Side-chain swaps in a minibinder against elongation factor 1-beta

The target was elongation factor 1-beta from Archaeoglobus fulgidus.

Target sequence: MGSVMMKIRVMPSDVDVDLNEVLEKIKNIQMEGVEIRDSAIQPIAFGLKAIVLMAVMPDMEGIGDRYIEEIGKIEGVESVEIEDMELL

Starting minibinder: SSRAAFYAFLRHRGISTEMARELTEALHRIEEAGDEAAAERVERLIERLRGRARRFVRRVFDRVVRAWRARQ

Here is the predicted structure of the unmutated complex.
């Protein structure tokens, strides 16, 4: 059974959201087999910034969706989108 | 581009295609040059918005204006 790498963009609900705090909460999500390989805070425009994650997880039905859902529950998160996926 | 991502985010928040384009363009002109006509345009567009979308765009607009003024 293989793994998938997902590039995930996390958009805040407002320009004033503390994205470092959001990122720490993302890192604390307990999901077996899910690992963050890289993360960054990326400027978007006009003072709005986003978190970009490179996460690896088992290529199993529902794991990616559950991870996205867990991120979306964090206070200050407006949207969570998969920008890219790659089988490893 | 980063402006394309901002446009897409406005669309995600329910802002129409035309208004999202107009807001993105006008905010850019304010950020680049303090364009007063663009600022007036954003004010008028905000009047057509409601709820959370209005508040979000207002906060972005105020931040852009404040940042430009601080650079003068």

Every structure and outcome here was predicted, and none came from measurement.

The first step was A5->E, and the modelled interface improved. The alanine, on the binder's first helix, had only grazed target I44. The glutamate lay against I44 and formed a salt bridge with target R9, which probably outweighed the loss of a bridge between binder R59 and target D16. This became the working design.

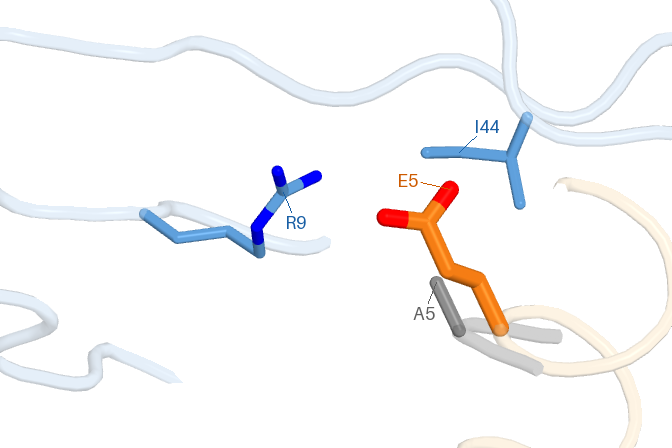
A5->E beside target R9 and I44, with the old side chain in gray, the new one in orange and target residues in blue. Each close-up shows one of several predicted models, with close polar atoms joined by dashes; the discussion ignores those that don't recur across predictions.

With H28->I + R63->Y, predicted affinity fell. Position 28, on helix 2, touched target F46 with either side chain. On helix 4, the tyrosine kept the arginine's contact with target G47 and gained F46, but gave up V15 and a salt bridge to D16. Binder R55 and R59 picked up bridges to target D14 and D16, respectively, while binder R3 left F46. Neither swap could be blamed alone, and both were dropped.

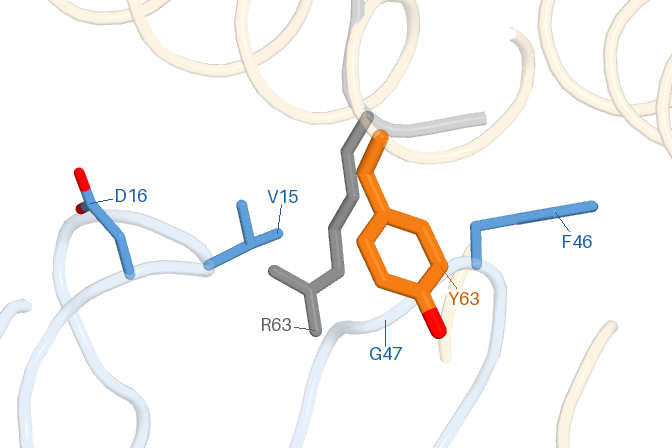
R63->Y with target V15, D16, F46 and G47.

Next came T24->K, which was far inferior by the score. The threonine on helix 2 had sat at the fringe of target F46. The lysine variant could not be placed reliably on the target, so there were no new contacts to read, although a long, charged side chain may have been hard to accommodate so near that ring. The working design was unchanged.

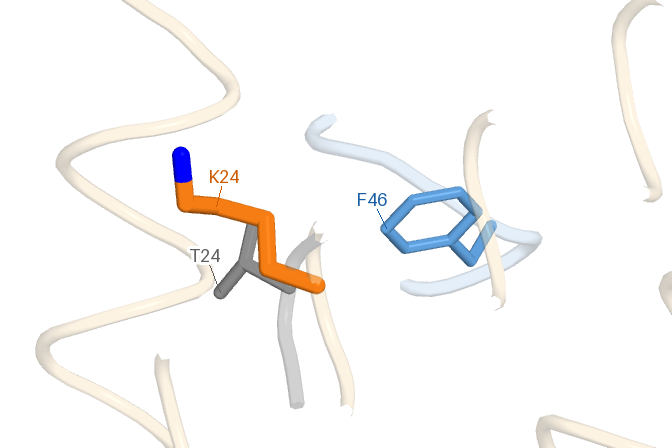
T24->K with target F46.

L27->M, also on helix 2, made the modelled interface deteriorate sharply. Methionine still met target F46, as leucine had, but binder R3 lost that residue and binder F6 lost target A45 and L48. The branched shape of leucine seemed to matter for seating the neighbouring helix, in a way that hydrophobicity alone could not replace. Leucine stayed.

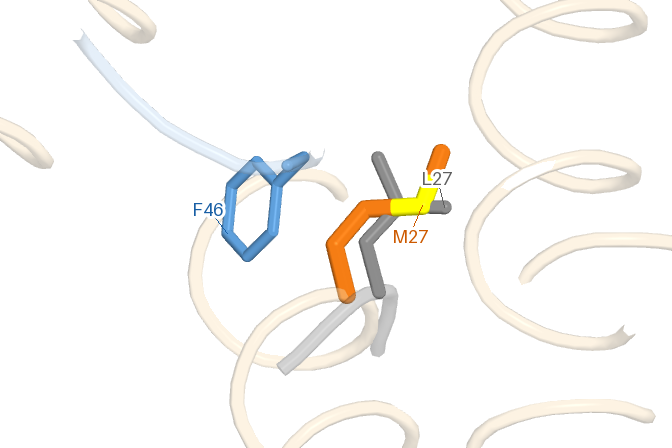
L27->M with target F46.

For E5->W + F9->N + H28->M, predicted affinity fell steeply. The tryptophan spread over target R9, E81 and E83, without the glutamate's salt bridge or its I44 contact. Binder F9, on helix 1, had covered target M11, L48 and E78, whereas the smaller, polar asparagine reached only M11. The methionine remained against target F46. Losing both a charge pair and an aromatic surface was a plausible cause, though the shares could not be separated. None of the swaps was kept.

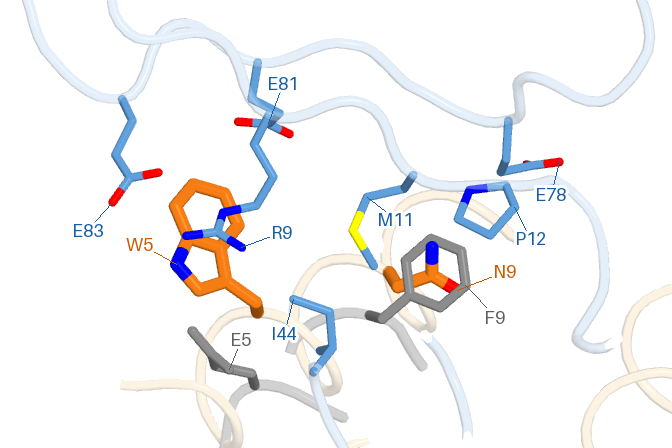
F9->N and E5->W with target R9, M11, P12, I44, E78, E81 and E83.

The pair F6->L + H28->I proved far inferior by the score and was discarded. Binder F6 had lain across target A45, F46 and L48, with binder H28 also against F46, but the variant gave no dependable binding geometry. The earlier design containing I28 had still docked, which cast suspicion on removing the ring at position 6 without proving the point.

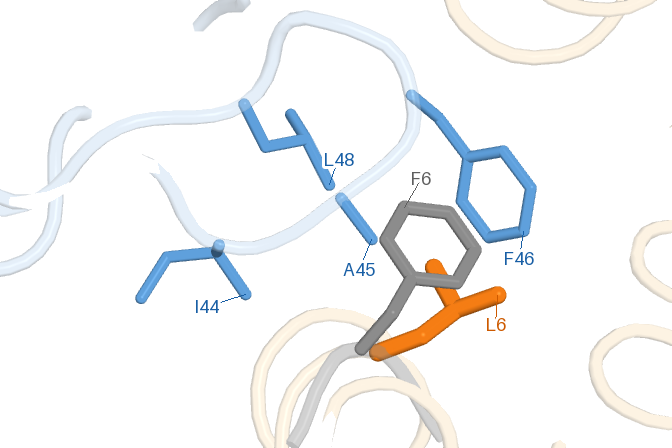
F6->L with target I44, A45, F46 and L48.

After E5->D + R59->T + R63->I, the modelled interface deteriorated greatly. The shorter aspartate held the bridge to target R9 but no longer reached I44. On helix 4, threonine and isoleucine both settled against target V15, abandoning the arginines' bridges to D14 and D16. Stripping positive charge from beside this acidic loop may have been costly, though helix 1 also lost contacts, including the hydrogen bond from binder S2 to the backbone of target I44. The working design still carried only A5->E.

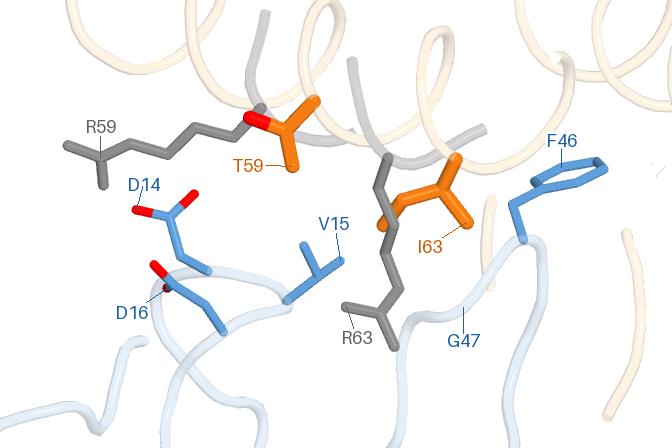
R63->I and R59->T with target D14, V15, D16, F46 and G47.

The next step, R13->M + T24->V, raised predicted affinity. Binder R13, on helix 1, had made a hydrogen bond to the backbone of target S13 and a salt bridge with E78, and methionine merely brushed both. Valine, like threonine, only skimmed target F46, and binder H12 lost target S79. These contacts did not explain the gain. One possibility was that a methyl in place of the threonine hydroxyl better suited the surroundings of F46. Both swaps entered the working design.

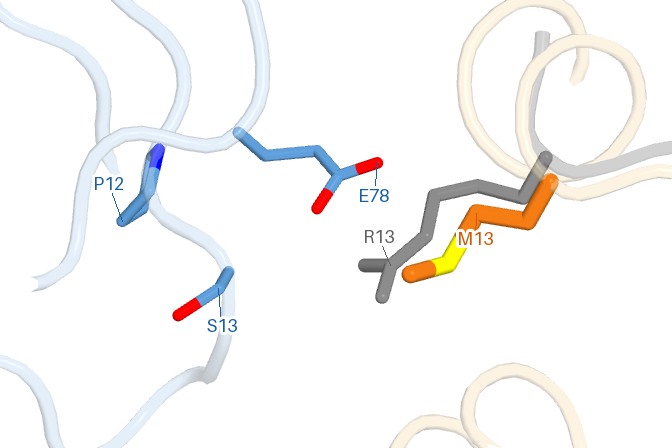
R13->M with target P12, S13 and E78.

F9->Y + V60->T + A67->R was inferior by the score and was set aside. Tyrosine preserved the contacts with target M11, L48 and E78 and added a hydrogen bond to the backbone of P12, while binder E5 slipped off target I44. On helix 4, position 60 stayed at the margin of target V15 and F46, and position 67 had no lasting contact before or after. The extra hydrogen bond was not enough to carry the combination, and the source of the penalty was unclear.

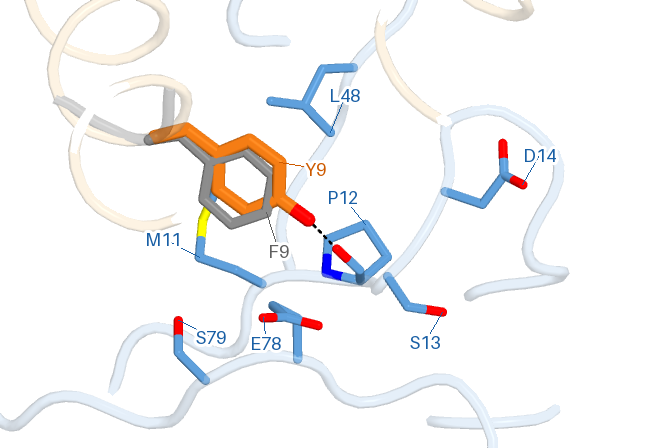
F9->Y with target M11, P12, S13, D14, L48, E78 and S79.

With R48->Q + R59->K + R63->H, the modelled interface improved. Binder position 48, on helix 3, made no consistent contact with either side chain. Lysine at 59 retained the bridges to target D14 and D16, while histidine at 63 kept G47 and let go of V15 and the bridge to D16. One well-placed cation thus appeared sufficient for the acidic loop, but no new contact accounted for the gain. All three swaps were carried forward.

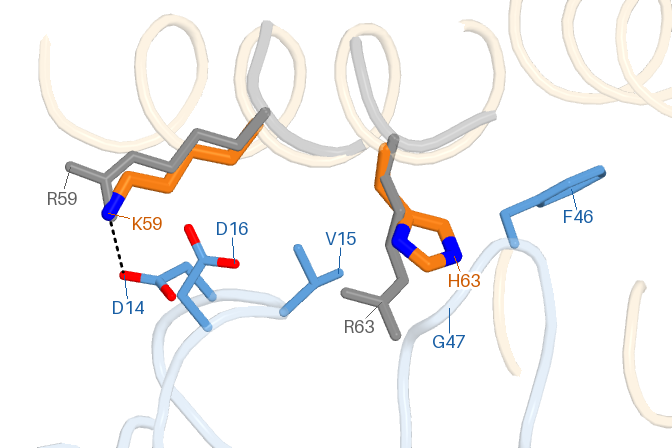
R59->K and R63->H with target D14, V15, D16, F46 and G47.

M13->K + V24->I left predicted affinity about where it was. In the model of the current working design, binder M13 rested on target E78 and binder V24 on target F46. Isoleucine maintained the latter contact, and lysine made a bridge to E78 and a hydrogen bond to the backbone of target S13. Binder R52, however, lost its own bridge to E78, so the acid may simply have changed partners. The pair was not adopted.

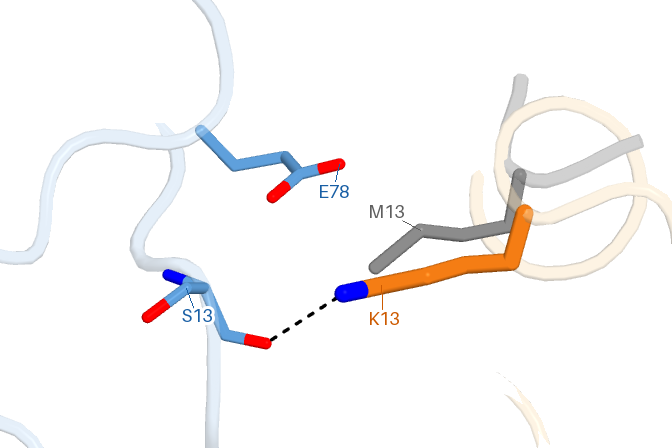
M13->K with target S13 and E78.

On helix 1, R3->N + F9->H lowered predicted affinity. The long arginine had leaned on target F46, whereas asparagine only just reached A45. Histidine met the same target residues as phenylalanine, M11, L48 and E78, but with a smaller, more polar ring. Either less cover for F46 or a poorer match to the two nonpolar side chains could have been responsible, and neither swap was retained.

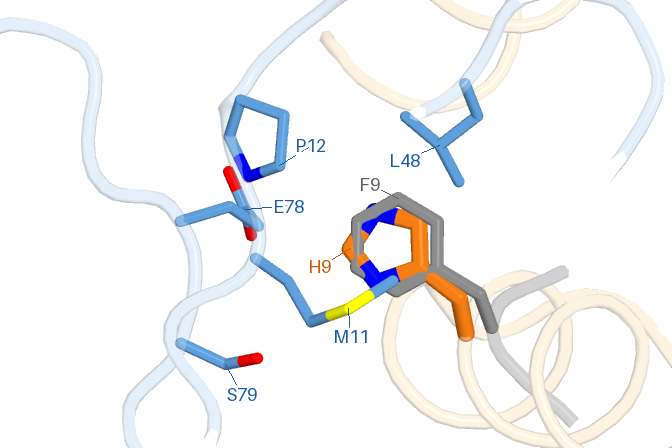
F9->H with target M11, P12, L48, E78 and S79.

The reversion V24->T was slightly inferior by the score. Valine's contact with target F46 dwindled to a glancing one with threonine. Because the two are nearly the same size, this single swap suggested a modest preference for a nonpolar surface here, consistent with the tolerated isoleucine and the heavily penalized lysine. Valine remained.

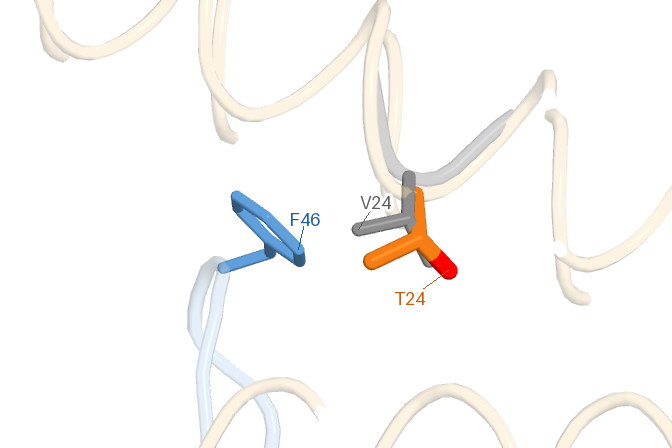
V24->T with target F46.

I30->V + A53->P + V60->T came out roughly level by the score. Positions 30 and 53, on helices 2 and 4, had no persistent target contact in either form, and position 60 again stayed peripheral to target V15 and F46. Helix 1 lost some contacts with target I44 and E78, while binder H63 gained V15. The swaps appeared tolerable together, but were not taken up.

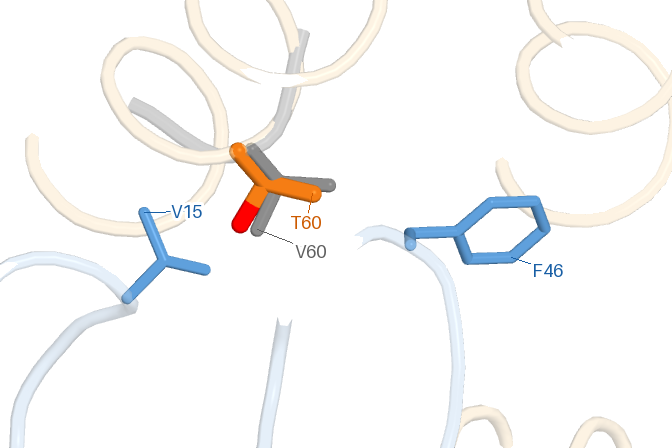
V60->T with target V15 and F46.

When H12->N was tried alone, the modelled interface deteriorated. In the working design, this helix 1 histidine both lay against target E78 and hydrogen-bonded to it. Asparagine did neither, making only faint contact with target E81, and binder M13 came away from E78 too. The imidazole probably offered a reach and flat surface that the shorter amide lacked, and histidine was kept.

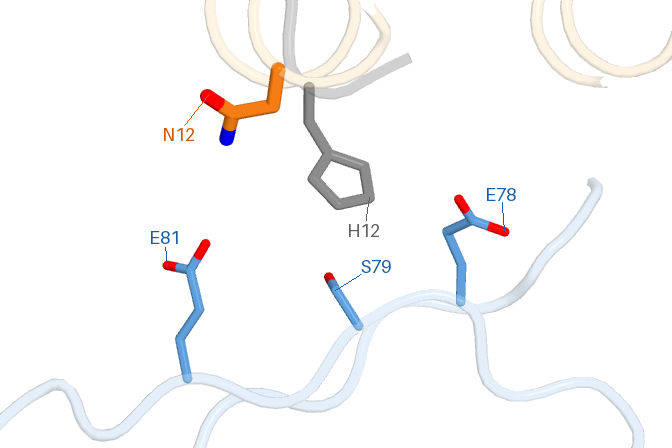
H12->N with target E78, S79 and E81.

M13->R + R41->E brought a slight fall in predicted affinity. Where methionine had simply touched target E78, arginine restored the salt bridge and the hydrogen bond to the backbone of target S13. Position 41, on helix 3, remained outside the interface. Meanwhile binder S2 lost its hold on target I44, binder S1 moved in beside P43 and I44, and binder E5 lost its bridge to target R9. That rearrangement may have offset the restored bonds, and the working design stood.

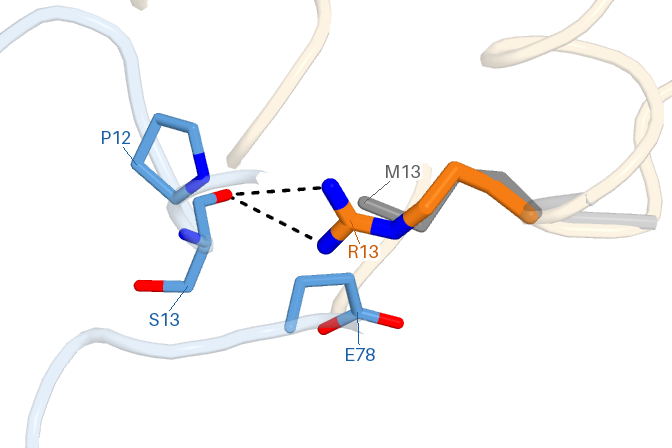
M13->R with target P12, S13 and E78.

With R3->L + E36->P, predicted affinity was essentially unchanged. Leucine took over the arginine's contact with target F46, suggesting that position 3 contributed mainly aliphatic surface. Position 36, on helix 3, stayed clear of the target. Around target I44, binder S2 switched to a backbone-to-backbone hydrogen bond, and binder S1 made contact as E5 withdrew. Neither swap was carried forward.

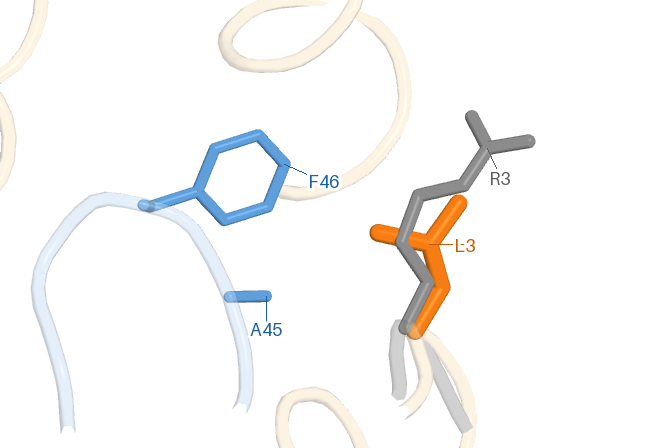
R3->L with target A45 and F46.

The best design was therefore the one from the tenth step, carrying A5->E + R13->M + T24->V + R48->Q + R59->K + R63->H. It was far superior to the start by the score, and its interface was predicted with confidence.

Final sequence: SSRAEFYAFLRHMGISTEMARELVEALHRIEEAGDEAAAERVERLIEQLRGRARRFVRKVFDHVVRAWRARQ

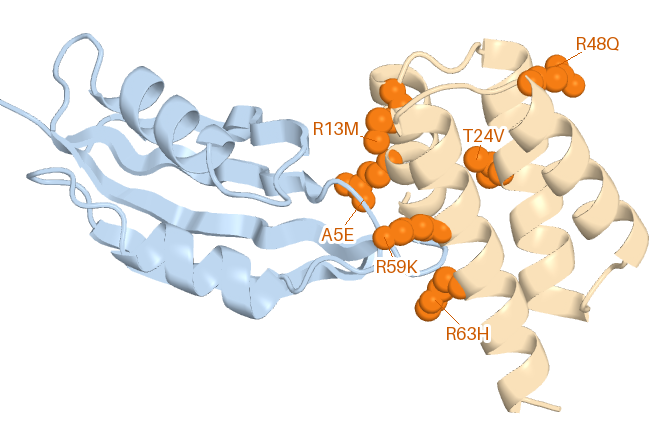
The whole final complex, with the target in pale blue, the binder in pale orange and the side chains that differ from the start as orange spheres.

Above all, the predictions favored a close-fitting enclosure for F46 on the target's loop, built from binder R3, F6, V24, L27, H28, E31 and V64. Within it they preferred leucine to methionine at 27, and a compact nonpolar residue at 24, where lysine was strongly disfavored. Position 3 accepted arginine or leucine. Every variant that replaced F6 or H28 fared worse, as did those replacing F9, the ring over target M11, L48 and E78, although none of these was changed alone.

Around that core, the favored design held target I44 with binder S2, paired target R9 with a glutamate at 5, and met target E78 with a histidine at 12, supported by M13 and R52. It kept a cation at 59 facing target D14 and D16, whereas positions 13 and 63 did not need arginine. The predictions argued against asparagine at 12 and, less directly, against shrinking the aromatic side chains of helix 1 or removing the positive charges at both 59 and 63. They gave no consistent reward for extra hydrogen bonds or salt bridges when existing contacts were lost in exchange.